Student: The target is the YbaB/EbfC family nucleoid-associated protein from Candidatus Buchananbacteria.

Target sequence: MFSKLKQFNDLRHQAHDLQRLLGAERVTVERQGVTVVVDGNQQVISLSIPPELGPATLEQMLPGMFNDATAKVQQLIAQKMQRGEISLPQF

Starting minibinder: ESEAEEELEELIEAMKEVISRIREALASGNSSLAGKYLQEFMRLFKSFQRVLREFDEEEFEKEV

All structures and outcomes here are computed, not measured.

Suppose I say that p.Ile19Val with p.Lys36Arg in the binder would impair recognition of the target. True?

Tutor: Not true; recognition is predicted to improve. In binder helix 1, the smaller Val19 keeps isoleucine's contacts with target Leu88 and Phe91. In helix 2, Arg36 grazes target Gln74, where lysine has no steady partner. These small differences don't clearly explain the gain. This variant becomes the parent, the design that takes further edits.

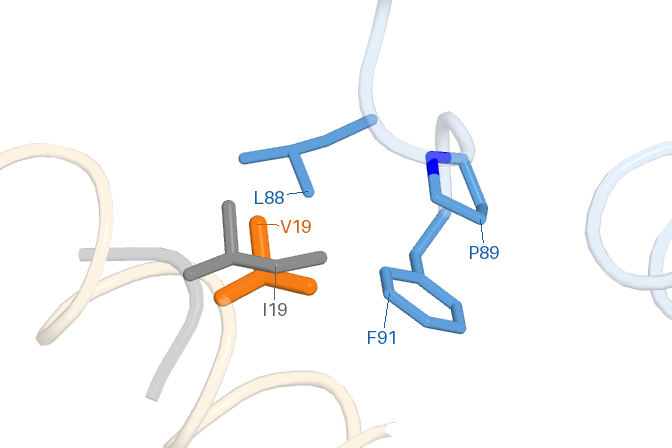
The edit p.Ile19Val near target Leu88, Pro89 and Phe91, with the old side chain gray, the new one orange and target residues blue. Only one of the repeated predictions is pictured each time, with dashes for its possible hydrogen bonds; the text follows the consensus of the predictions, so the two can differ.

Student: How would binding shift if the binder took on p.Ile22Ala, p.Leu26Ile and p.Gln49His?

Tutor: It is predicted to weaken, so the parent stays. Binder Ala22 hardly reaches target Leu88, and Ile26 loses target Ala78 and a backbone hydrogen bond to Gln82. Those helix 1 losses may outweigh the new hydrogen bond from binder His49 to target His16.

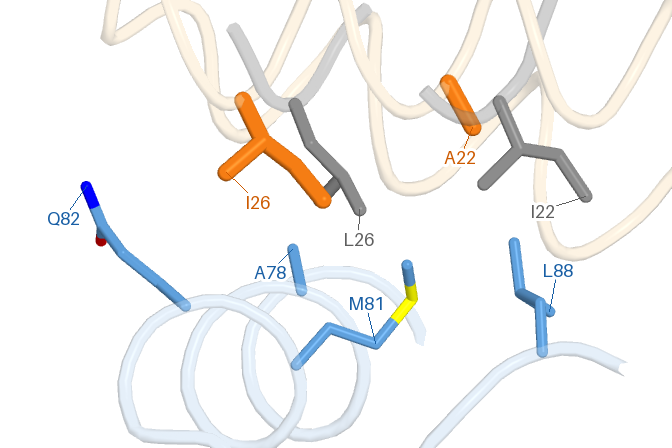
The edits p.Leu26Ile and p.Ile22Ala near target Ala78, Met81, Gln82 and Leu88.

Student: Do p.Lys16Arg, p.Ile22Thr and p.Gln49Asp leave binding intact?

Tutor: Yes, and predicted binding improves. Binder Gln49 only brushes the target, whereas the negative Asp49 forms a salt bridge with target Arg12. Binder Arg16 adds a hydrogen bond to the backbone of target Phe91, and Thr22 still rests against target Leu88. The new polar links plausibly help, though neither is tested alone. All three edits join the parent.

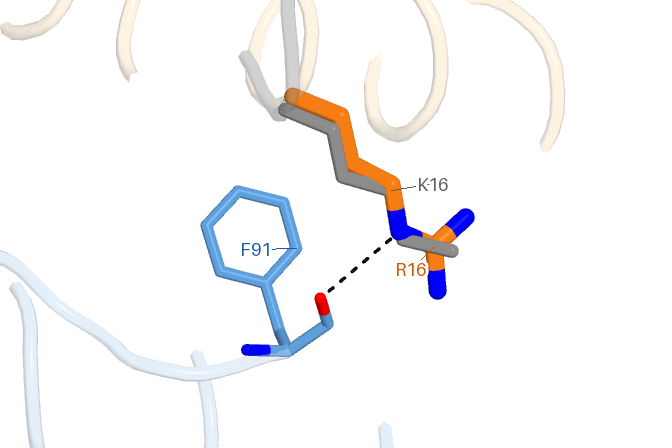
The edit p.Lys16Arg beside target Phe91.

Student: If I dropped p.Leu52Glu with p.Asp56Val from the panel, would I miss a better binder?

Tutor: No, predicted binding declines sharply, so the parent stands. In binder helix 2, Glu52 still touches target Phe8 and gains a salt bridge to Arg12, but Val56 gives up aspartate's bridge to that same arginine. Relocating the charge apparently cannot make up for losing both leucine and aspartate.

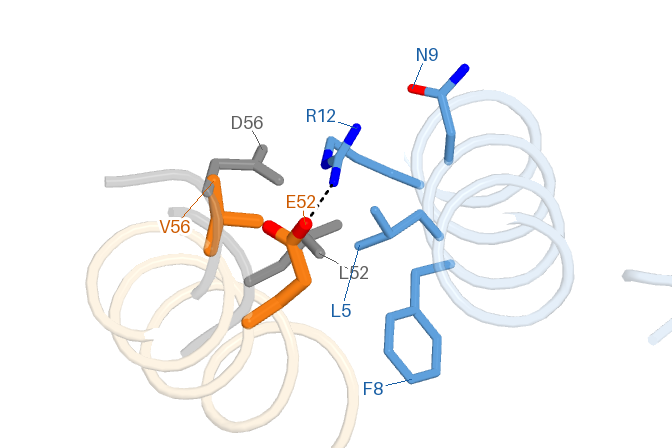
The edits p.Leu52Glu and p.Asp56Val near target Leu5, Phe8, Asn9 and Arg12.

Student: Does the variant with p.Val19Ile, p.Leu38Asn and p.Leu52Ile show enhanced affinity over the parent?

Tutor: No, modelled affinity is greatly diminished, and the variant is set aside. Binder Asn38 loses leucine's contact with target Leu22, leaving a polar amide by the greasy Met81, probably a poor match. Binder Ile19 trades target Phe91 for Pro89, while Ile52 keeps leucine's partners and adds target Asn9.

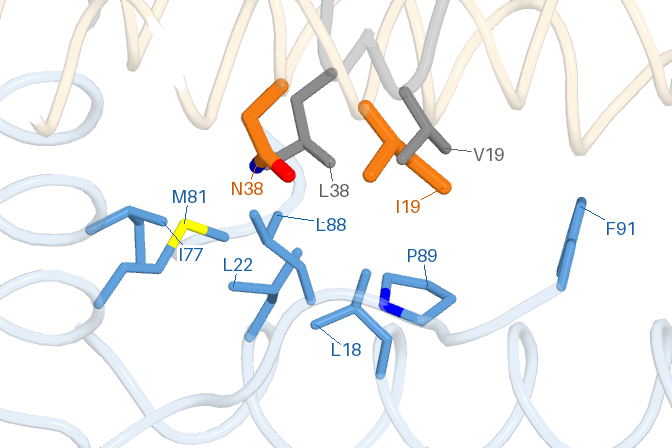
The edits p.Leu38Asn and p.Val19Ile amid target residues including Leu22, Met81, Pro89 and Phe91.

Student: The edits p.Arg16His, p.Arg36Met and p.Leu52Glu would impair recognition. True?

Tutor: True, predicted recognition is badly impaired, and none is kept. Binder His16 loses the hydrogen bond to target Phe91, while Met36, like arginine, only skims target Gln74. Binder Glu52 leaves target Phe8 and pairs with Arg12, which loses its bridge to binder Asp56. That looks like nonpolar contact surrendered for no extra charge pairing.

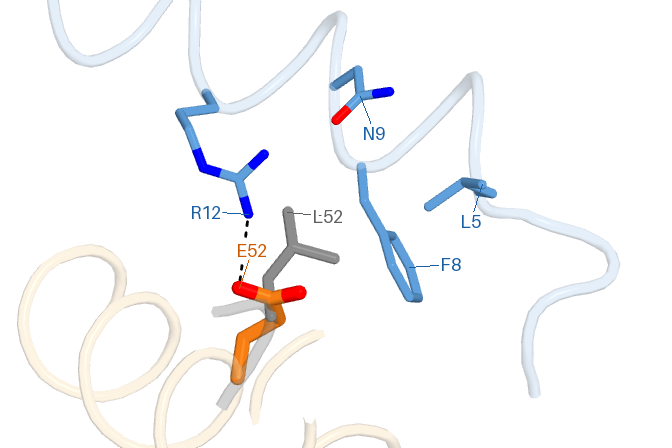
The edit p.Leu52Glu near target Leu5, Phe8, Asn9 and Arg12.

Student: How would binding shift with p.Ile12Val, p.Leu26Gln and p.Leu38Asp?

Tutor: It is expected to weaken greatly, so the parent remains. Binder Val12 keeps target Phe8 and Phe91, but Gln26 loses target Ala78 and Gln82. Binder Asp38 leaves target Leu22 and lies against Ile77 and Met81, where burying a charge is probably costly.

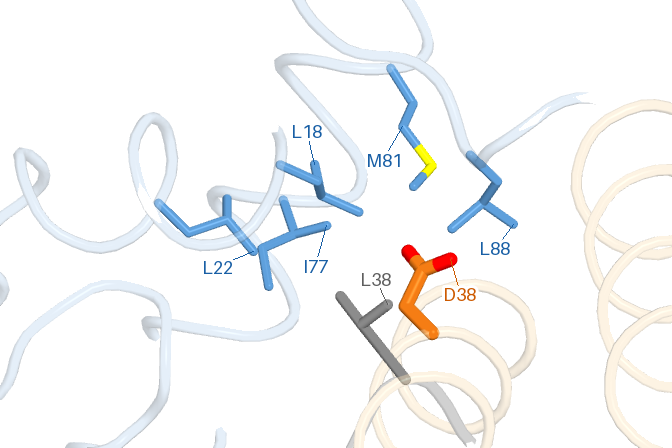
The edit p.Leu38Asp among target Leu18, Leu22, Ile77, Met81 and Leu88.

Student: Do p.Leu8Trp and p.Glu9Asp leave binding intact?

Tutor: No, they severely impair predicted binding and are discarded. Binder Asp9 preserves the salt bridge to target Lys4, but bulky Trp8 meets that lysine instead of target Phe8. Binder Ile12 loses Phe8 too, so uncovering this ring may be the problem.

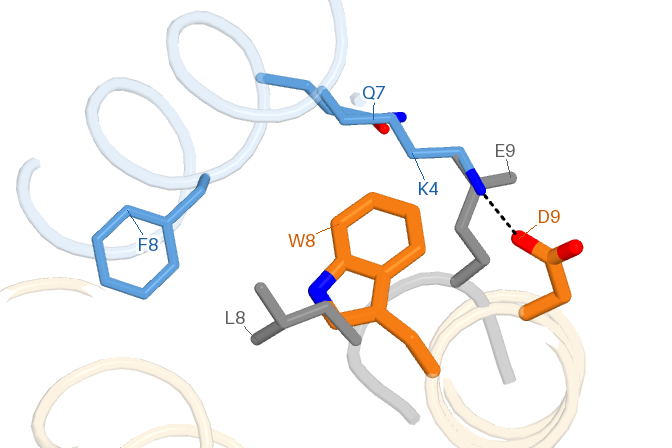
The edits p.Leu8Trp and p.Glu9Asp near target Lys4, Gln7 and Phe8.

Student: Would dropping p.Glu9Lys with p.Leu52Gln mean missing a better binder?

Tutor: No, drop it; computed binding falls steeply. Reversing the charge at binder position 9 breaks the bridge to target Lys4, and the new lysine touches target Phe2. Binder Gln52 hydrogen-bonds to target Arg12 but no longer covers Phe8. Either loss could matter.

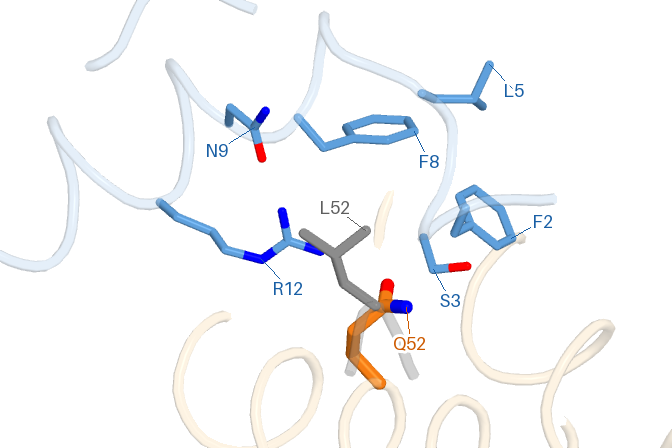
The edit p.Leu52Gln amid target residues including Phe8, Asn9 and Arg12.

Student: Do p.Thr22Val, p.Leu38Val and p.Asp56Met enhance affinity over the parent?

Tutor: No, predicted affinity is diminished, so the parent holds. Binder Val22 adds target Met81, but the shorter Val38 exchanges target Leu22 and Met81 for Ile77 and Leu88. Uncharged Met56 on the binder cannot keep the salt bridge to target Arg12, which probably contributes.

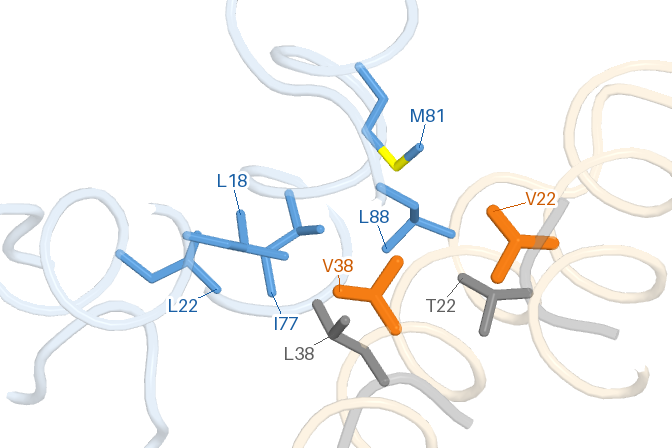
The edits p.Leu38Val and p.Thr22Val among target Leu18, Leu22, Ile77, Met81 and Leu88.

Student: Combining p.Glu9Met and p.Leu52Lys would impair recognition. True?

Tutor: True, modelled recognition suffers heavily, and neither is kept. Binder Met9 touches target Phe8 but forfeits the bridge to Lys4. Binder Lys52 keeps target Phe8 and hydrogen-bonds to Asn9, yet brings a positive charge close to target Arg12, where repulsion is likely.

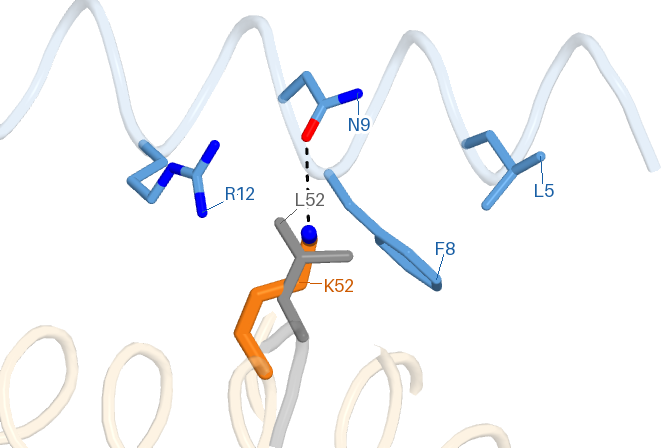
The edit p.Leu52Lys near target Leu5, Phe8, Asn9 and Arg12.

Student: How would binding respond to p.Ser32Gly and p.Leu38Phe?

Tutor: It is predicted to weaken, leaving the parent unchanged. Binder Phe38 keeps target Leu22 and Met81 and adds Leu18, Ile77 and Leu88, while binder position 32 stays marginal to target Gln74. The contacts don't explain the decline; perhaps the ring crowds the site, or flexible glycine destabilizes helix 2.

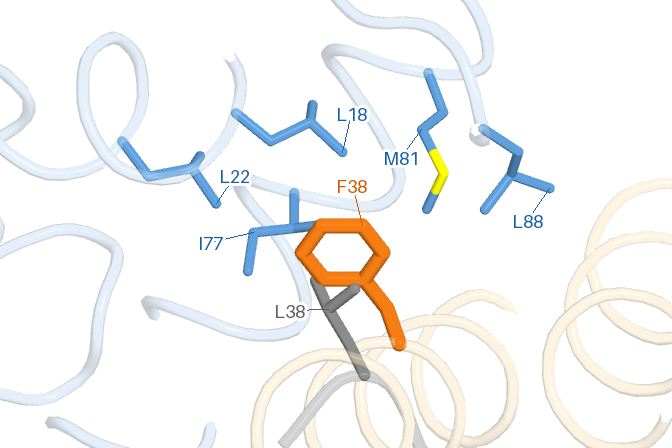
The edit p.Leu38Phe among target Leu18, Leu22, Ile77, Met81 and Leu88.

Student: Is binding left intact by p.Glu5Arg and p.Phe41Met?

Tutor: No, predicted binding is impaired, so both are left out. Binder Arg5 loses glutamate's salt bridge to target Lys4. Binder Met41 retains target Pro89 but loses Ala15 and Phe91, suggesting that a broad ring spans this spot better than a flexible chain.

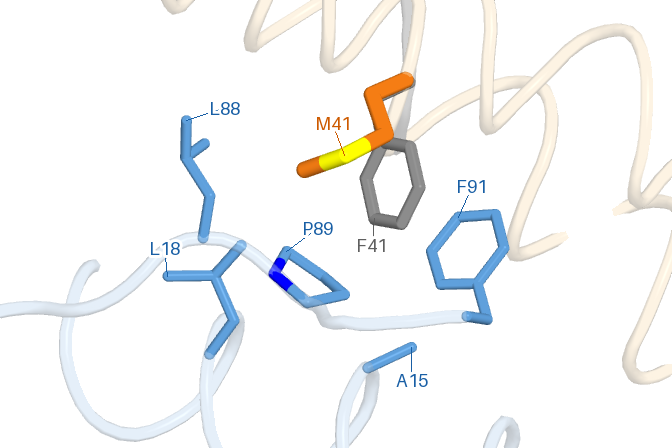
The edit p.Phe41Met near target Ala15, Leu18, Leu88, Pro89 and Phe91.

Student: If I dropped p.Ile12Tyr with p.Arg53Thr, would I miss a better binder?

Tutor: Yes, keep it; it is predicted to bind better and becomes the parent. Binder Tyr12 retains target Phe8 and Phe91, and its larger ring also reaches Gln7 and Leu11. Binder Thr53 hydrogen-bonds to target Arg12, which the old arginine only grazes. Wider coverage and less positive charge near Arg12 may both help.

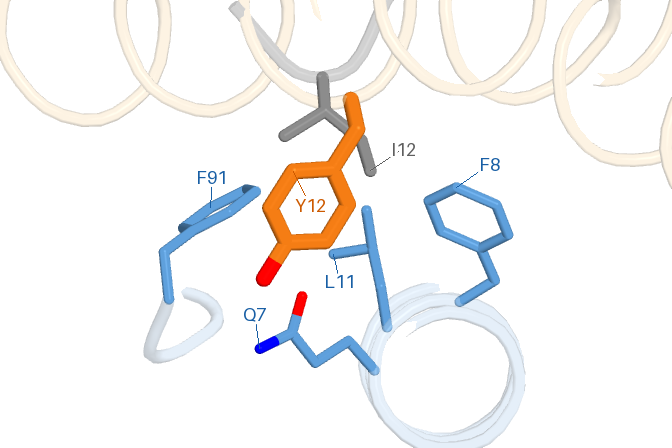
The edit p.Ile12Tyr near target Gln7, Phe8, Leu11 and Phe91.

Student: Does the variant with p.Ser31Leu and p.Gln39Ser show enhanced affinity over this parent?

Tutor: No, computed affinity is comparable, so the parent stays. Binder Leu31 trades target Gln75 for Ala78, Gln79 and Gln82. Binder Ser39 keeps the hydrogen bond to target Gln42 and adds one to Gln74, but no longer nestles against Gln42. These exchanges may cancel.

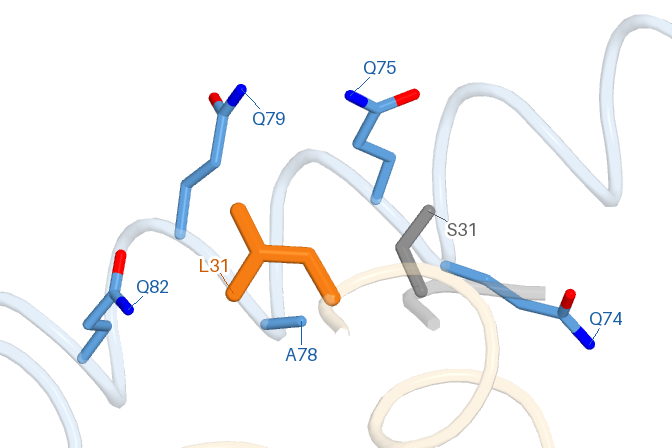
The edit p.Ser31Leu near target Gln74, Gln75, Ala78, Gln79 and Gln82.

Student: Pairing p.Ser31Leu with p.Tyr37His would impair recognition. True?

Tutor: Not true; predicted recognition stays steady, and neither is adopted. Binder Leu31 now keeps target Gln75 while adding Ala78, Gln79 and Gln82, and binder position 37 has no stable partner either way. Leucine seems to gain little on this largely polar patch.

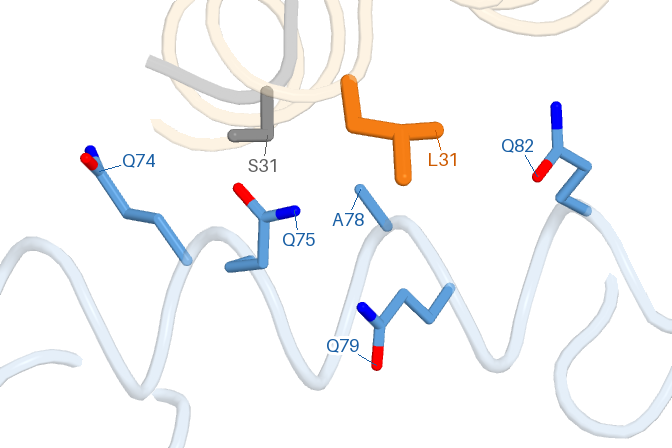
The edit p.Ser31Leu beside target Gln74, Gln75, Ala78, Gln79 and Gln82.

Student: How would binding shift with p.Arg16Ile and p.Val19Ile?

Tutor: It is expected to stay about level, so the parent is retained. Binder Ile16 lies against target Phe91 as arginine does, and Ile19 keeps Phe91 while swapping target Leu88 for Pro89. This target loop appears to accept several arrangements of nonpolar surface.

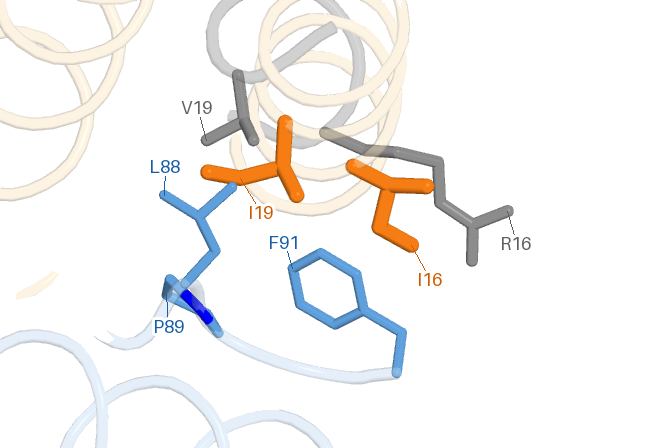
The edits p.Val19Ile and p.Arg16Ile near target Leu88, Pro89 and Phe91.

Student: Do p.Gly35Thr and p.Phe48Leu leave binding intact?

Tutor: Yes, predicted binding is essentially untouched, and neither is carried forward. Binder Thr35 settles against target Gln42 and Gln74, which glycine scarcely reaches. Binder Leu48 keeps target Leu11 but trades Phe8 for Arg12, so gains may offset losses.

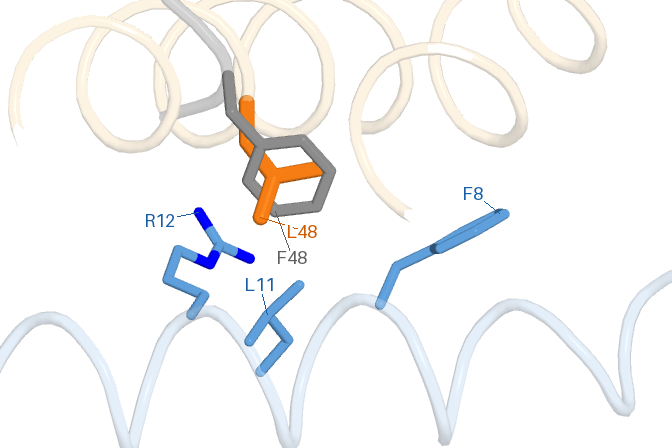
The edit p.Phe48Leu near target Phe8, Leu11 and Arg12.

Student: Which design is best overall?

Tutor: The current parent, predicted to bind far better than the start. It carries p.Ile12Tyr, p.Lys16Arg, p.Ile19Val, p.Ile22Thr, p.Lys36Arg, p.Gln49Asp and p.Arg53Thr.

Final sequence: ESEAEEELEELYEAMREVVSRTREALASGNSSLAGRYLQEFMRLFKSFDRVLTEFDEEEFEKEV

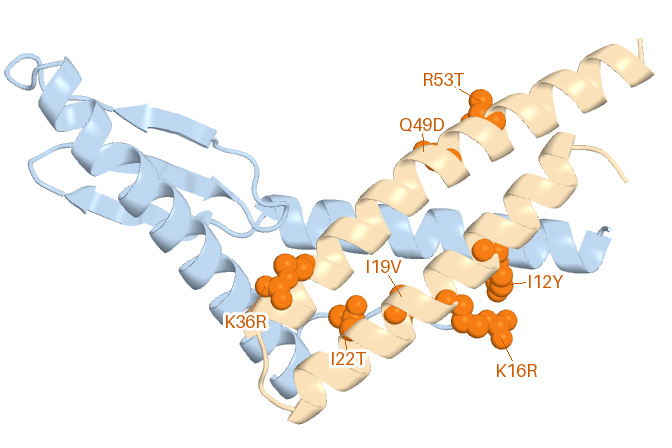
The final complex, with the target pale blue, the binder pale orange and side chains that differ from the start as orange spheres.

Student: What does this target want from a binder?

Tutor: The edits come in groups, so individual preferences are inferences. The predictions favor well-fitted nonpolar cover: binder Leu8, Tyr12 and Leu52 around target Phe8, binder Leu26 and Leu38 against target Met81, and binder Phe41 between target Ala15 and Pro89. Binder positions 16, 19 and 22 allow some variety, provided they reach the target loop bearing Leu88 and Phe91.

They also favor acidic partners for the target's positive charges: binder Glu9 for target Lys4, and binder Asp49, supported by polar Thr53 and probably Asp56, for target Arg12. They disfavor removing those acids, putting positive charges nearby, or placing polar groups at binder positions 26 and 38. Every variant replacing binder Leu38 or Leu52 fares worse, even with another nonpolar residue, so the predictions favor leucine's shape there over simply touching more of the target.